# Mutations in a minibinder against a bacterial acetyltransferase

The target was a bacterial acetyltransferase, with the sequence: MEGEVNLKNILKNLNPSLNEGRYVYCTVDNIDEIPFSKILFLFKETESITVVLRKEDAEAMNLGFSYVASWITLEVHSSLSAVGLTAKFSQALSDAGISCNVVAAYFHDHIFVDEKDEVKAIGVLNGLKR

The starting minibinder had the sequence: GMRYEKDGVTVYVEDYEDADGNPMAAFMAVDPNGKIVAADKVPRDEARAVAREIIRQYFEERGRTPDFEGFEPKQ

Backbone model:
């Protein structure tokens, strides 16, 4: 019961926010070639280092990408311990035909979607507060 | 997608089908400064009425009543 109440309150205050710009997923073998200030986030994988940065910065550095994303921040706090939150918004996006990429950060969850799905994603996510 | 515009407020609309195949529309309303002022999903046939109401409420809160004569969607 307590978890269900917390989830309802979180969804009421989800407050998806569309960040300015377009973002791309690239890989690099050596992070020293990218200024830290240009990196939105990175993930060190066995194959290489995944970096996400602004599209124009990737183009200026001649980095390859095929996926151009919009960055949505869920302004509600405390996502790391919330039971069922990720499942809820991921299912809602999936039901609308949207592939989402979730980054669970310290203060917020962040969602990256194809730029073509930007309007749809914002509408679907905000609709969860009902 | 399509959009509804009035006096600098724009409501962007994207049609989709939900998991059961029902026709839906998702929308994102943006004020003249580019700030999102409303977003939601609705049955597709309600999108026009919702867009109009969002714009009406935006301006009513600001002491204005917009004229919706010729209010039609744009590509």
């Amino acid at each position: 019961m307590e978890g269900e109440v917390n989830l309802k309150n979180i969804l009421k205050n989800l407050n998806p926010s569309l960040n300015e710009g377009r973002y791309v997923y690239c890989t690099v073998d050596n992070i020293d070639e990218i200024p830290f200030s240009k990196i939105l986030f990175l993930f060190k994988e066995t194959e290489s280092i995944t970096v996400v940065l602004r599209k124009e910065d990737a183009e200026a550095m001649n980095l390859g990408f095929s996926y151009v994303a919009s960055w949505i921040t869920l302004e509600v706090h405390s996502s790391l311990s919330a039971v069922g939150l990720t499942a809820k918004f991921s299912q809602a996006l999936s039901d609308a035909g949207i592939s989402c990429n979730v980054v669970a950060a310290y203060f917020h969850d962040h969602i990256f979607v194809d730029e073509k799905d930007e309007v749809k994603a914002i509408g679907v996510l905000n609709g969860l507060k009902r | 997608g399509m959009r509804y515009e009035k006096d600098g407020v724009t409501v962007y609309v994207e049609d989709y089908e939900d998991a059961d195949g029902n026709p839906m529309a998702a929308f994102m309303a943006v004020d003249p400064n580019g700030k999102i002022v409303a977003a939601d999903k609705v049955p597709r046939d309600e999108a026009r009425a919702v867009a109009r109401e969002i714009i009406r409420q935006y301006f009513e809160e600001r002491g204005r009543t917009p004229d919706f004569e010729g209010f039609e969607p744009k590509q």

All structures and changes in binding were computed predictions rather than laboratory measurements.

## Phenylalanine 27 to leucine

Mutation of binder phenylalanine 27 to leucine was predicted to be strongly deleterious. Phe27, on the third strand, only grazed target Val119 and Gly123, yet the variant could not be placed reliably on the target. Such marginal contacts did not explain the loss.

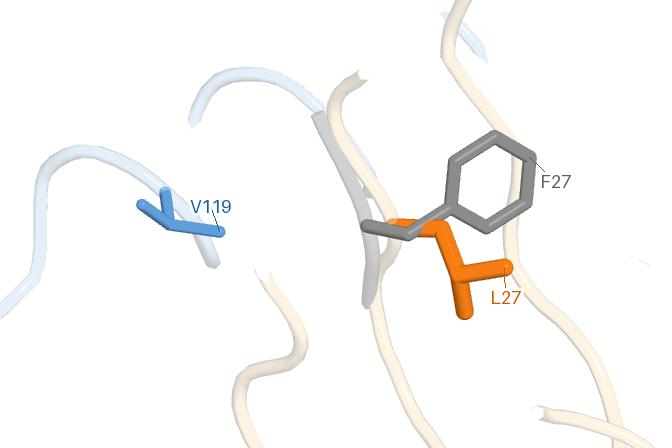
Phenylalanine 27 to leucine, overlaid on the earlier pose near target Val119, with the old side chain in gray, the new in orange and the target in blue. Here and below, any dashes link polar atoms that lie close in one sampled model; the text counts only contacts that most of the models share.

## Tyrosine 16 to glycine

Changing binder tyrosine 16 to glycine was predicted to be highly deleterious. From the second strand, Tyr16 had rested against target Ala96, Lys120 and Val124, and without it no dependable complex emerged. Glycine probably left this largely nonpolar patch uncovered and may also have loosened the strand.

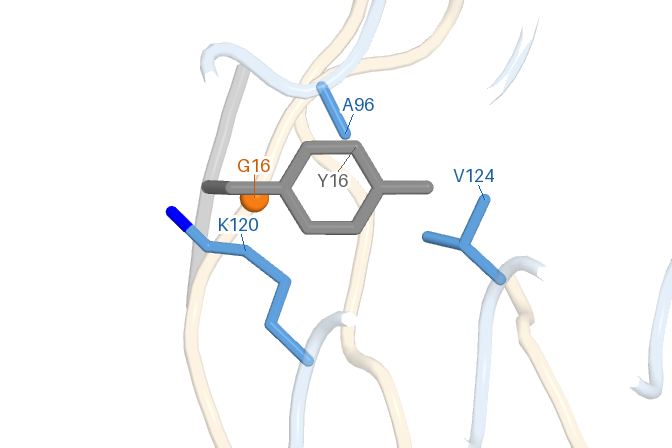
Tyrosine 16 to glycine, overlaid on the earlier pose, with target Ala96, Lys120 and Val124.

## Glutamate 14 to arginine

The mutation of binder glutamate 14 to arginine had a large deleterious effect in the prediction. Glu14, on the second strand, had lain against target Val119, whereas the variant had no well-defined binding mode. A positive charge near target Lys120 may have been more than this particular interface could absorb.

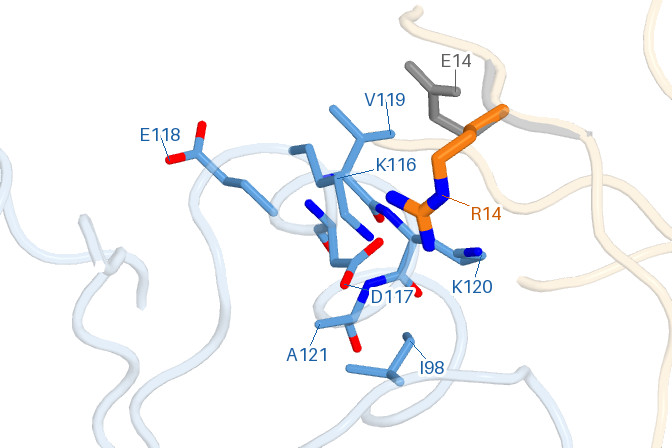
Glutamate 14 to arginine, overlaid on the earlier pose, with target residues including Glu118, Val119 and Lys120.

## Tyrosine 16 to lysine

Converting binder tyrosine 16 to lysine was predicted to be severely deleterious, leaving the starting design as the running best. No convincing arrangement replaced the one in which the ring met target Ala96, Lys120 and Val124. Lysine lacks a broad, flat packing surface, and target Lys120 may also have repelled it.

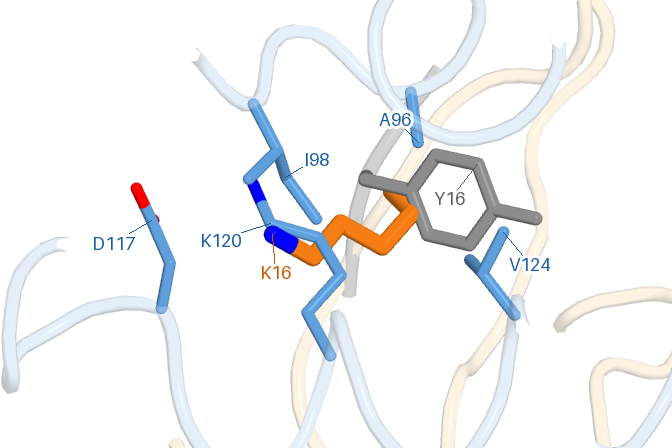
Tyrosine 16 to lysine, overlaid on the earlier pose, with target residues including Ala96, Lys120 and Val124.

## Lysine 41 to glycine

Mutation of binder lysine 41 to glycine was predicted to be strongly beneficial, and this variant became the running best. Lys41, on the fourth strand, had contacted target Gly127 and formed a backbone hydrogen bond to target Arg130, but it also held a positive charge close to that arginine. Gly41 kept the bond and added a backbone-to-backbone hydrogen bond with target Gly123, while binder Asp40 gained a salt bridge to target Lys129.

Relief of the repulsion and a closer backbone fit plausibly outweighed the losses elsewhere. Binder Tyr16 and Ala19 parted from target Ala96 and Asp95, respectively, and binder Ala39 lost its backbone hydrogen bond to target Asn126.

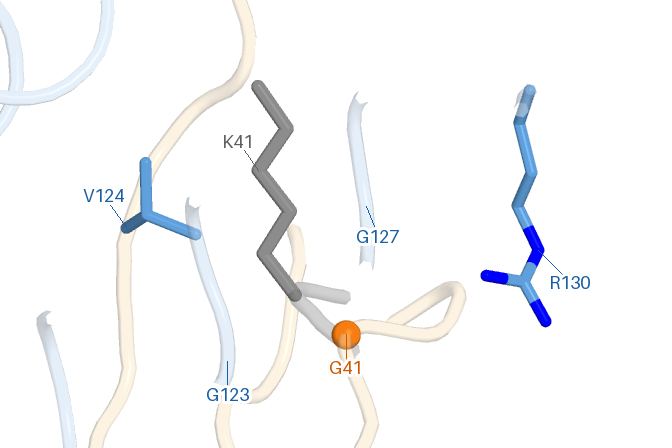
Lysine 41 to glycine, with target Gly123, Val124, Gly127 and Arg130.

## Lysine 6 to valine

Changing binder lysine 6 to valine was predicted to be neutral, and the mutation was not retained. Neither residue at this first-strand position made lasting contact with the target, consistent with the lack of effect.

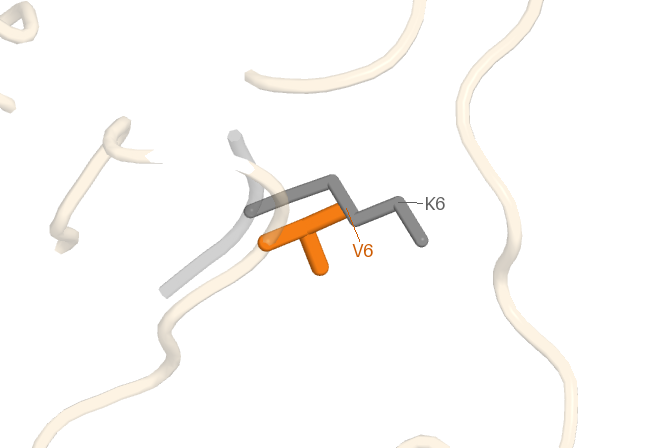
Lysine 6 to valine, with no target residue near enough to be drawn.

## Threonine 10 to isoleucine and isoleucine 36 to valine

Together, the binder mutations threonine 10 to isoleucine and isoleucine 36 to valine were predicted to be beneficial, and both entered the running best. Position 10, on the second strand, had no persistent target contact before or after. In a loop, Ile36 had leaned on target Leu18, which the shorter valine only brushed. These contacts did not account for the gain. Ile10 might have stabilized the binder's sheet, but neither mutation was tested alone.

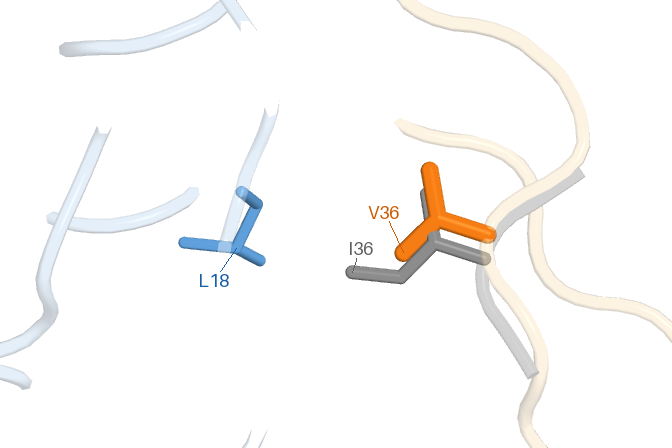
Isoleucine 36 to valine, with target Leu18.

## Alanine 26 to tyrosine

A variant taking binder alanine 26 to tyrosine was predicted to be highly deleterious. The methyl group of Ala26, on the third strand, had fitted against target Lys120 and Gly123, and the variant yielded no reliable complex. Glycine lets a partner approach a helix closely, so there was probably no room for an aromatic ring.

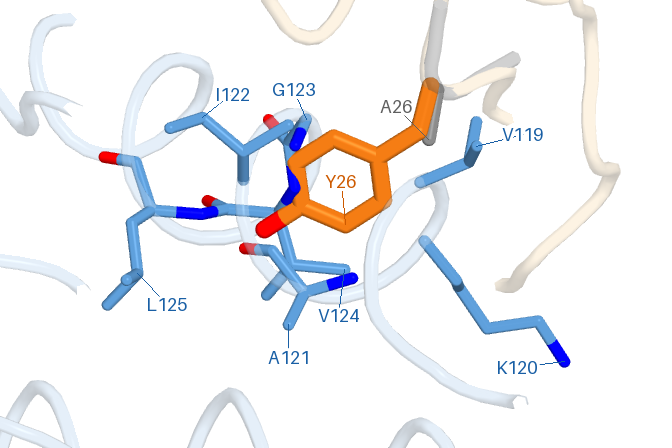
Alanine 26 to tyrosine, overlaid on the earlier pose, with target Val119 through Leu125.

## Tyrosine 16 to methionine

For binder tyrosine 16 to methionine, the predicted effect was strongly deleterious. Tyr16 covered target Lys120 and Val124 in the running best, whereas the variant's placement was uncertain. A flexible hydrophobic chain apparently could not stand in for the rigid ring.

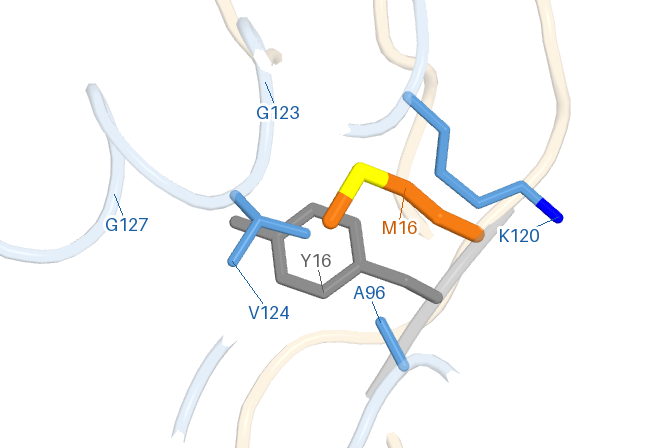
Tyrosine 16 to methionine, with target residues including Lys120, Gly123 and Val124.

## Glutamate 14 to serine and glutamine 57 to leucine

Pairing the binder mutations glutamate 14 to serine and glutamine 57 to leucine was predicted to be deleterious. Glu14 had reached target Val119 and Lys120, but the shorter serine met only Lys120. Position 57, in the binder's helix, made no sustained target contact in either form. Uncovering Val119 was a plausible cause, although the two mutations were not separated.

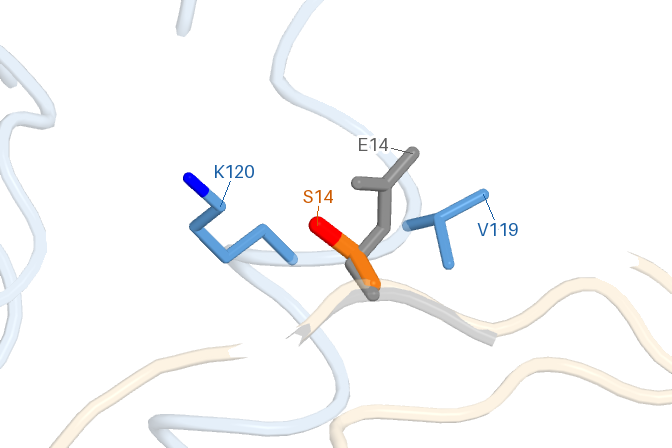
Glutamate 14 to serine, with target Val119 and Lys120.

## Tyrosine 16 to lysine and aspartate 40 to glutamine

Combining tyrosine 16 to lysine with aspartate 40 to glutamine in the binder was predicted to be severely deleterious. The variant lacked both the ring that met target Lys120 and Val124 and the charge that paired with target Lys129 and Arg130, and it found no clear binding position. Lys16 alone had been damaging in the starting design, so the contribution of Gln40 could not be judged.

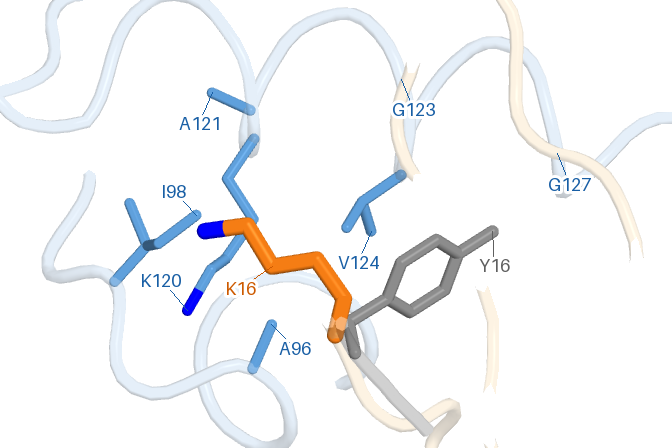
Tyrosine 16 to lysine, overlaid on the earlier pose, with target residues including Lys120, Gly123 and Val124.

## Glutamate 14 to arginine in the running best

In the running best, binder glutamate 14 to arginine was predicted to be neutral, and glutamate was kept. Arg14 lay against target Val119 and Lys120 just as Glu14 had, suggesting that a long side chain mattered more here than its charge. The same mutation had badly disrupted the starting design, so the intervening changes may have made the interface more tolerant.

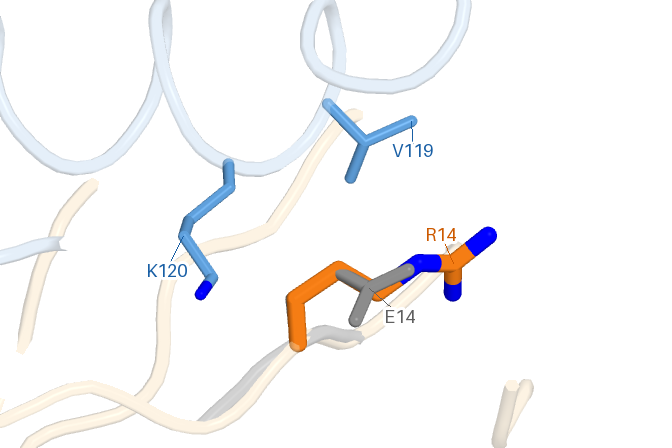
Glutamate 14 to arginine, with target Val119 and Lys120.

## Aspartate 40 to tyrosine

A strongly deleterious effect was predicted for binder aspartate 40 to tyrosine. From the fourth strand, Asp40 had formed salt bridges with target Lys129 and Arg130, and the variant settled into no trustworthy complex. A bulky, uncharged ring presumably could not replace the carboxylate beside these two positive residues.

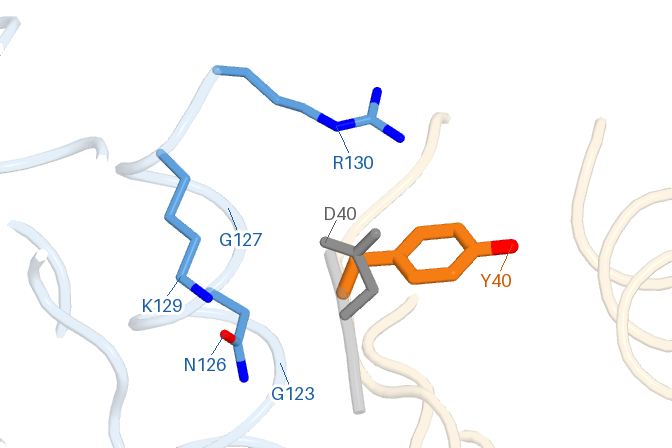
Aspartate 40 to tyrosine, with target residues including Asn126, Lys129 and Arg130.

## Phenylalanine 27 to leucine in the running best

Introduced into the running best, binder phenylalanine 27 to leucine was predicted to be beneficial and was carried forward. Phe27 had skimmed target Val119 and Gly123, whereas Leu27 had no consistent target contact, so the contacts offered no explanation. Since this mutation had been very damaging in the starting design, it may have acted through the binder's own packing, in a way that depended on the other mutations.

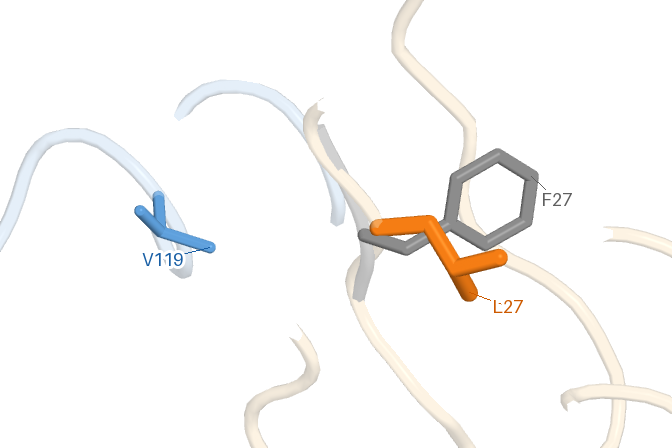
Phenylalanine 27 to leucine, with target Val119.

## Glutamate 14 to isoleucine and tyrosine 16 to phenylalanine

The variant changing binder glutamate 14 to isoleucine and tyrosine 16 to phenylalanine was predicted to be deleterious. Ile14 still met target Val119 and Lys120, and Phe16 still covered target Lys120, Gly123 and Val124, but binder Met28 lost contact with target Ile122. Either the branched isoleucine or the missing hydroxyl could have shifted the sheet against the target helix, and their effects could not be distinguished.

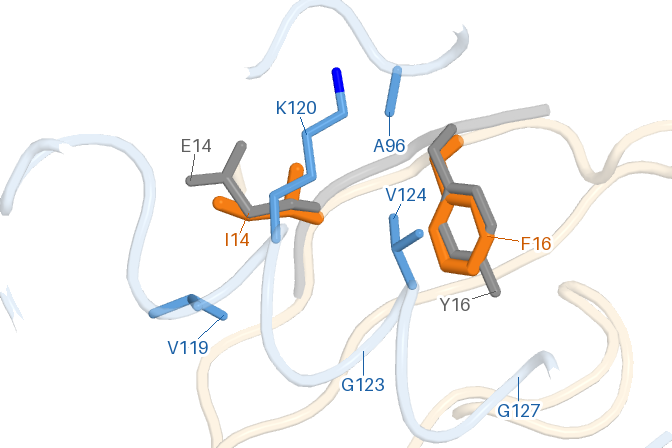
Tyrosine 16 to phenylalanine and glutamate 14 to isoleucine, with target residues including Val119, Lys120, Gly123 and Val124.

## Alanine 39 to glutamate

Mutation of binder alanine 39 to glutamate was predicted to be deleterious. Both residues at this fourth-strand position touched target Ile122. Binder Tyr16 gained a hydrogen bond to the backbone of target Gly123, while binder Met28 exchanged target Ile122 for target Leu18. The larger, charged side chain probably suited the nonpolar Ile122 poorly and may have displaced the methionine.

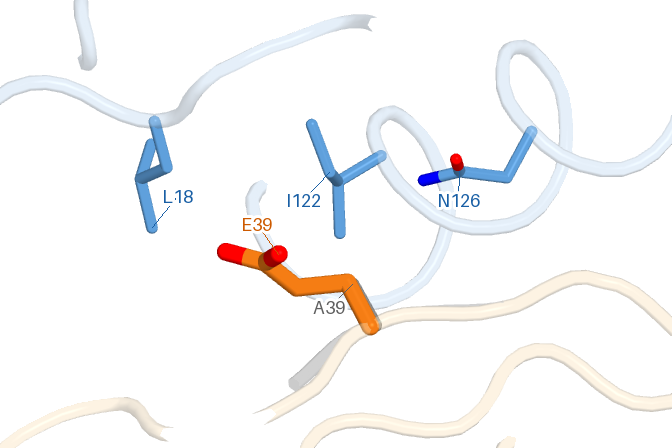
Alanine 39 to glutamate, with target Leu18, Ile122 and Asn126.

## The final design and the target's preferences

The best design overall combined threonine 10 to isoleucine, phenylalanine 27 to leucine, isoleucine 36 to valine and lysine 41 to glycine. It had a confidently modelled interface and was predicted to bind far better than the starting design.

Its sequence was: GMRYEKDGVIVYVEDYEDADGNPMAALMAVDPNGKVVAADGVPRDEARAVAREIIRQYFEERGRTPDFEGFEPKQ

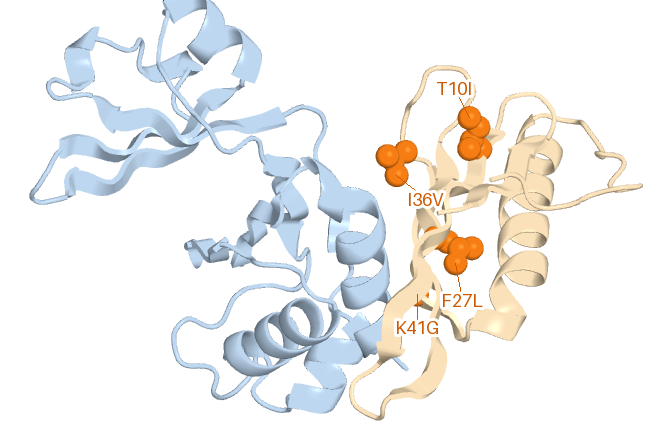
The final complex, with the target in pale blue, the binder in pale orange and the mutated side chains as orange spheres.

The predictions favored a binder sheet laid closely along the largely helical target stretch from Glu118 to Arg130. Binder Tyr16 covered target Lys120, Gly123 and Val124, and every nonaromatic replacement fared very poorly. Binder position 14 appeared to need a long side chain across target Val119 and Lys120, with glutamate more dependable than arginine. Binder Tyr12 and Met28, which were never varied, added packing on target Val119, and the methionine also reached target Glu118 and Ile122.

Small binder residues were favored where the chains came close: Ala26 against target Lys120 and Gly123, Ala39 against target Ile122, and Gly41 with its backbone bonded to target Arg130. The negative charge of binder Asp40 complemented target Lys129 and Arg130. The predictions argued against an aromatic ring at binder positions 26 and 40, glutamate at 39 and lysine at 41, and they favored leucine at 27 only once the other retained mutations were present.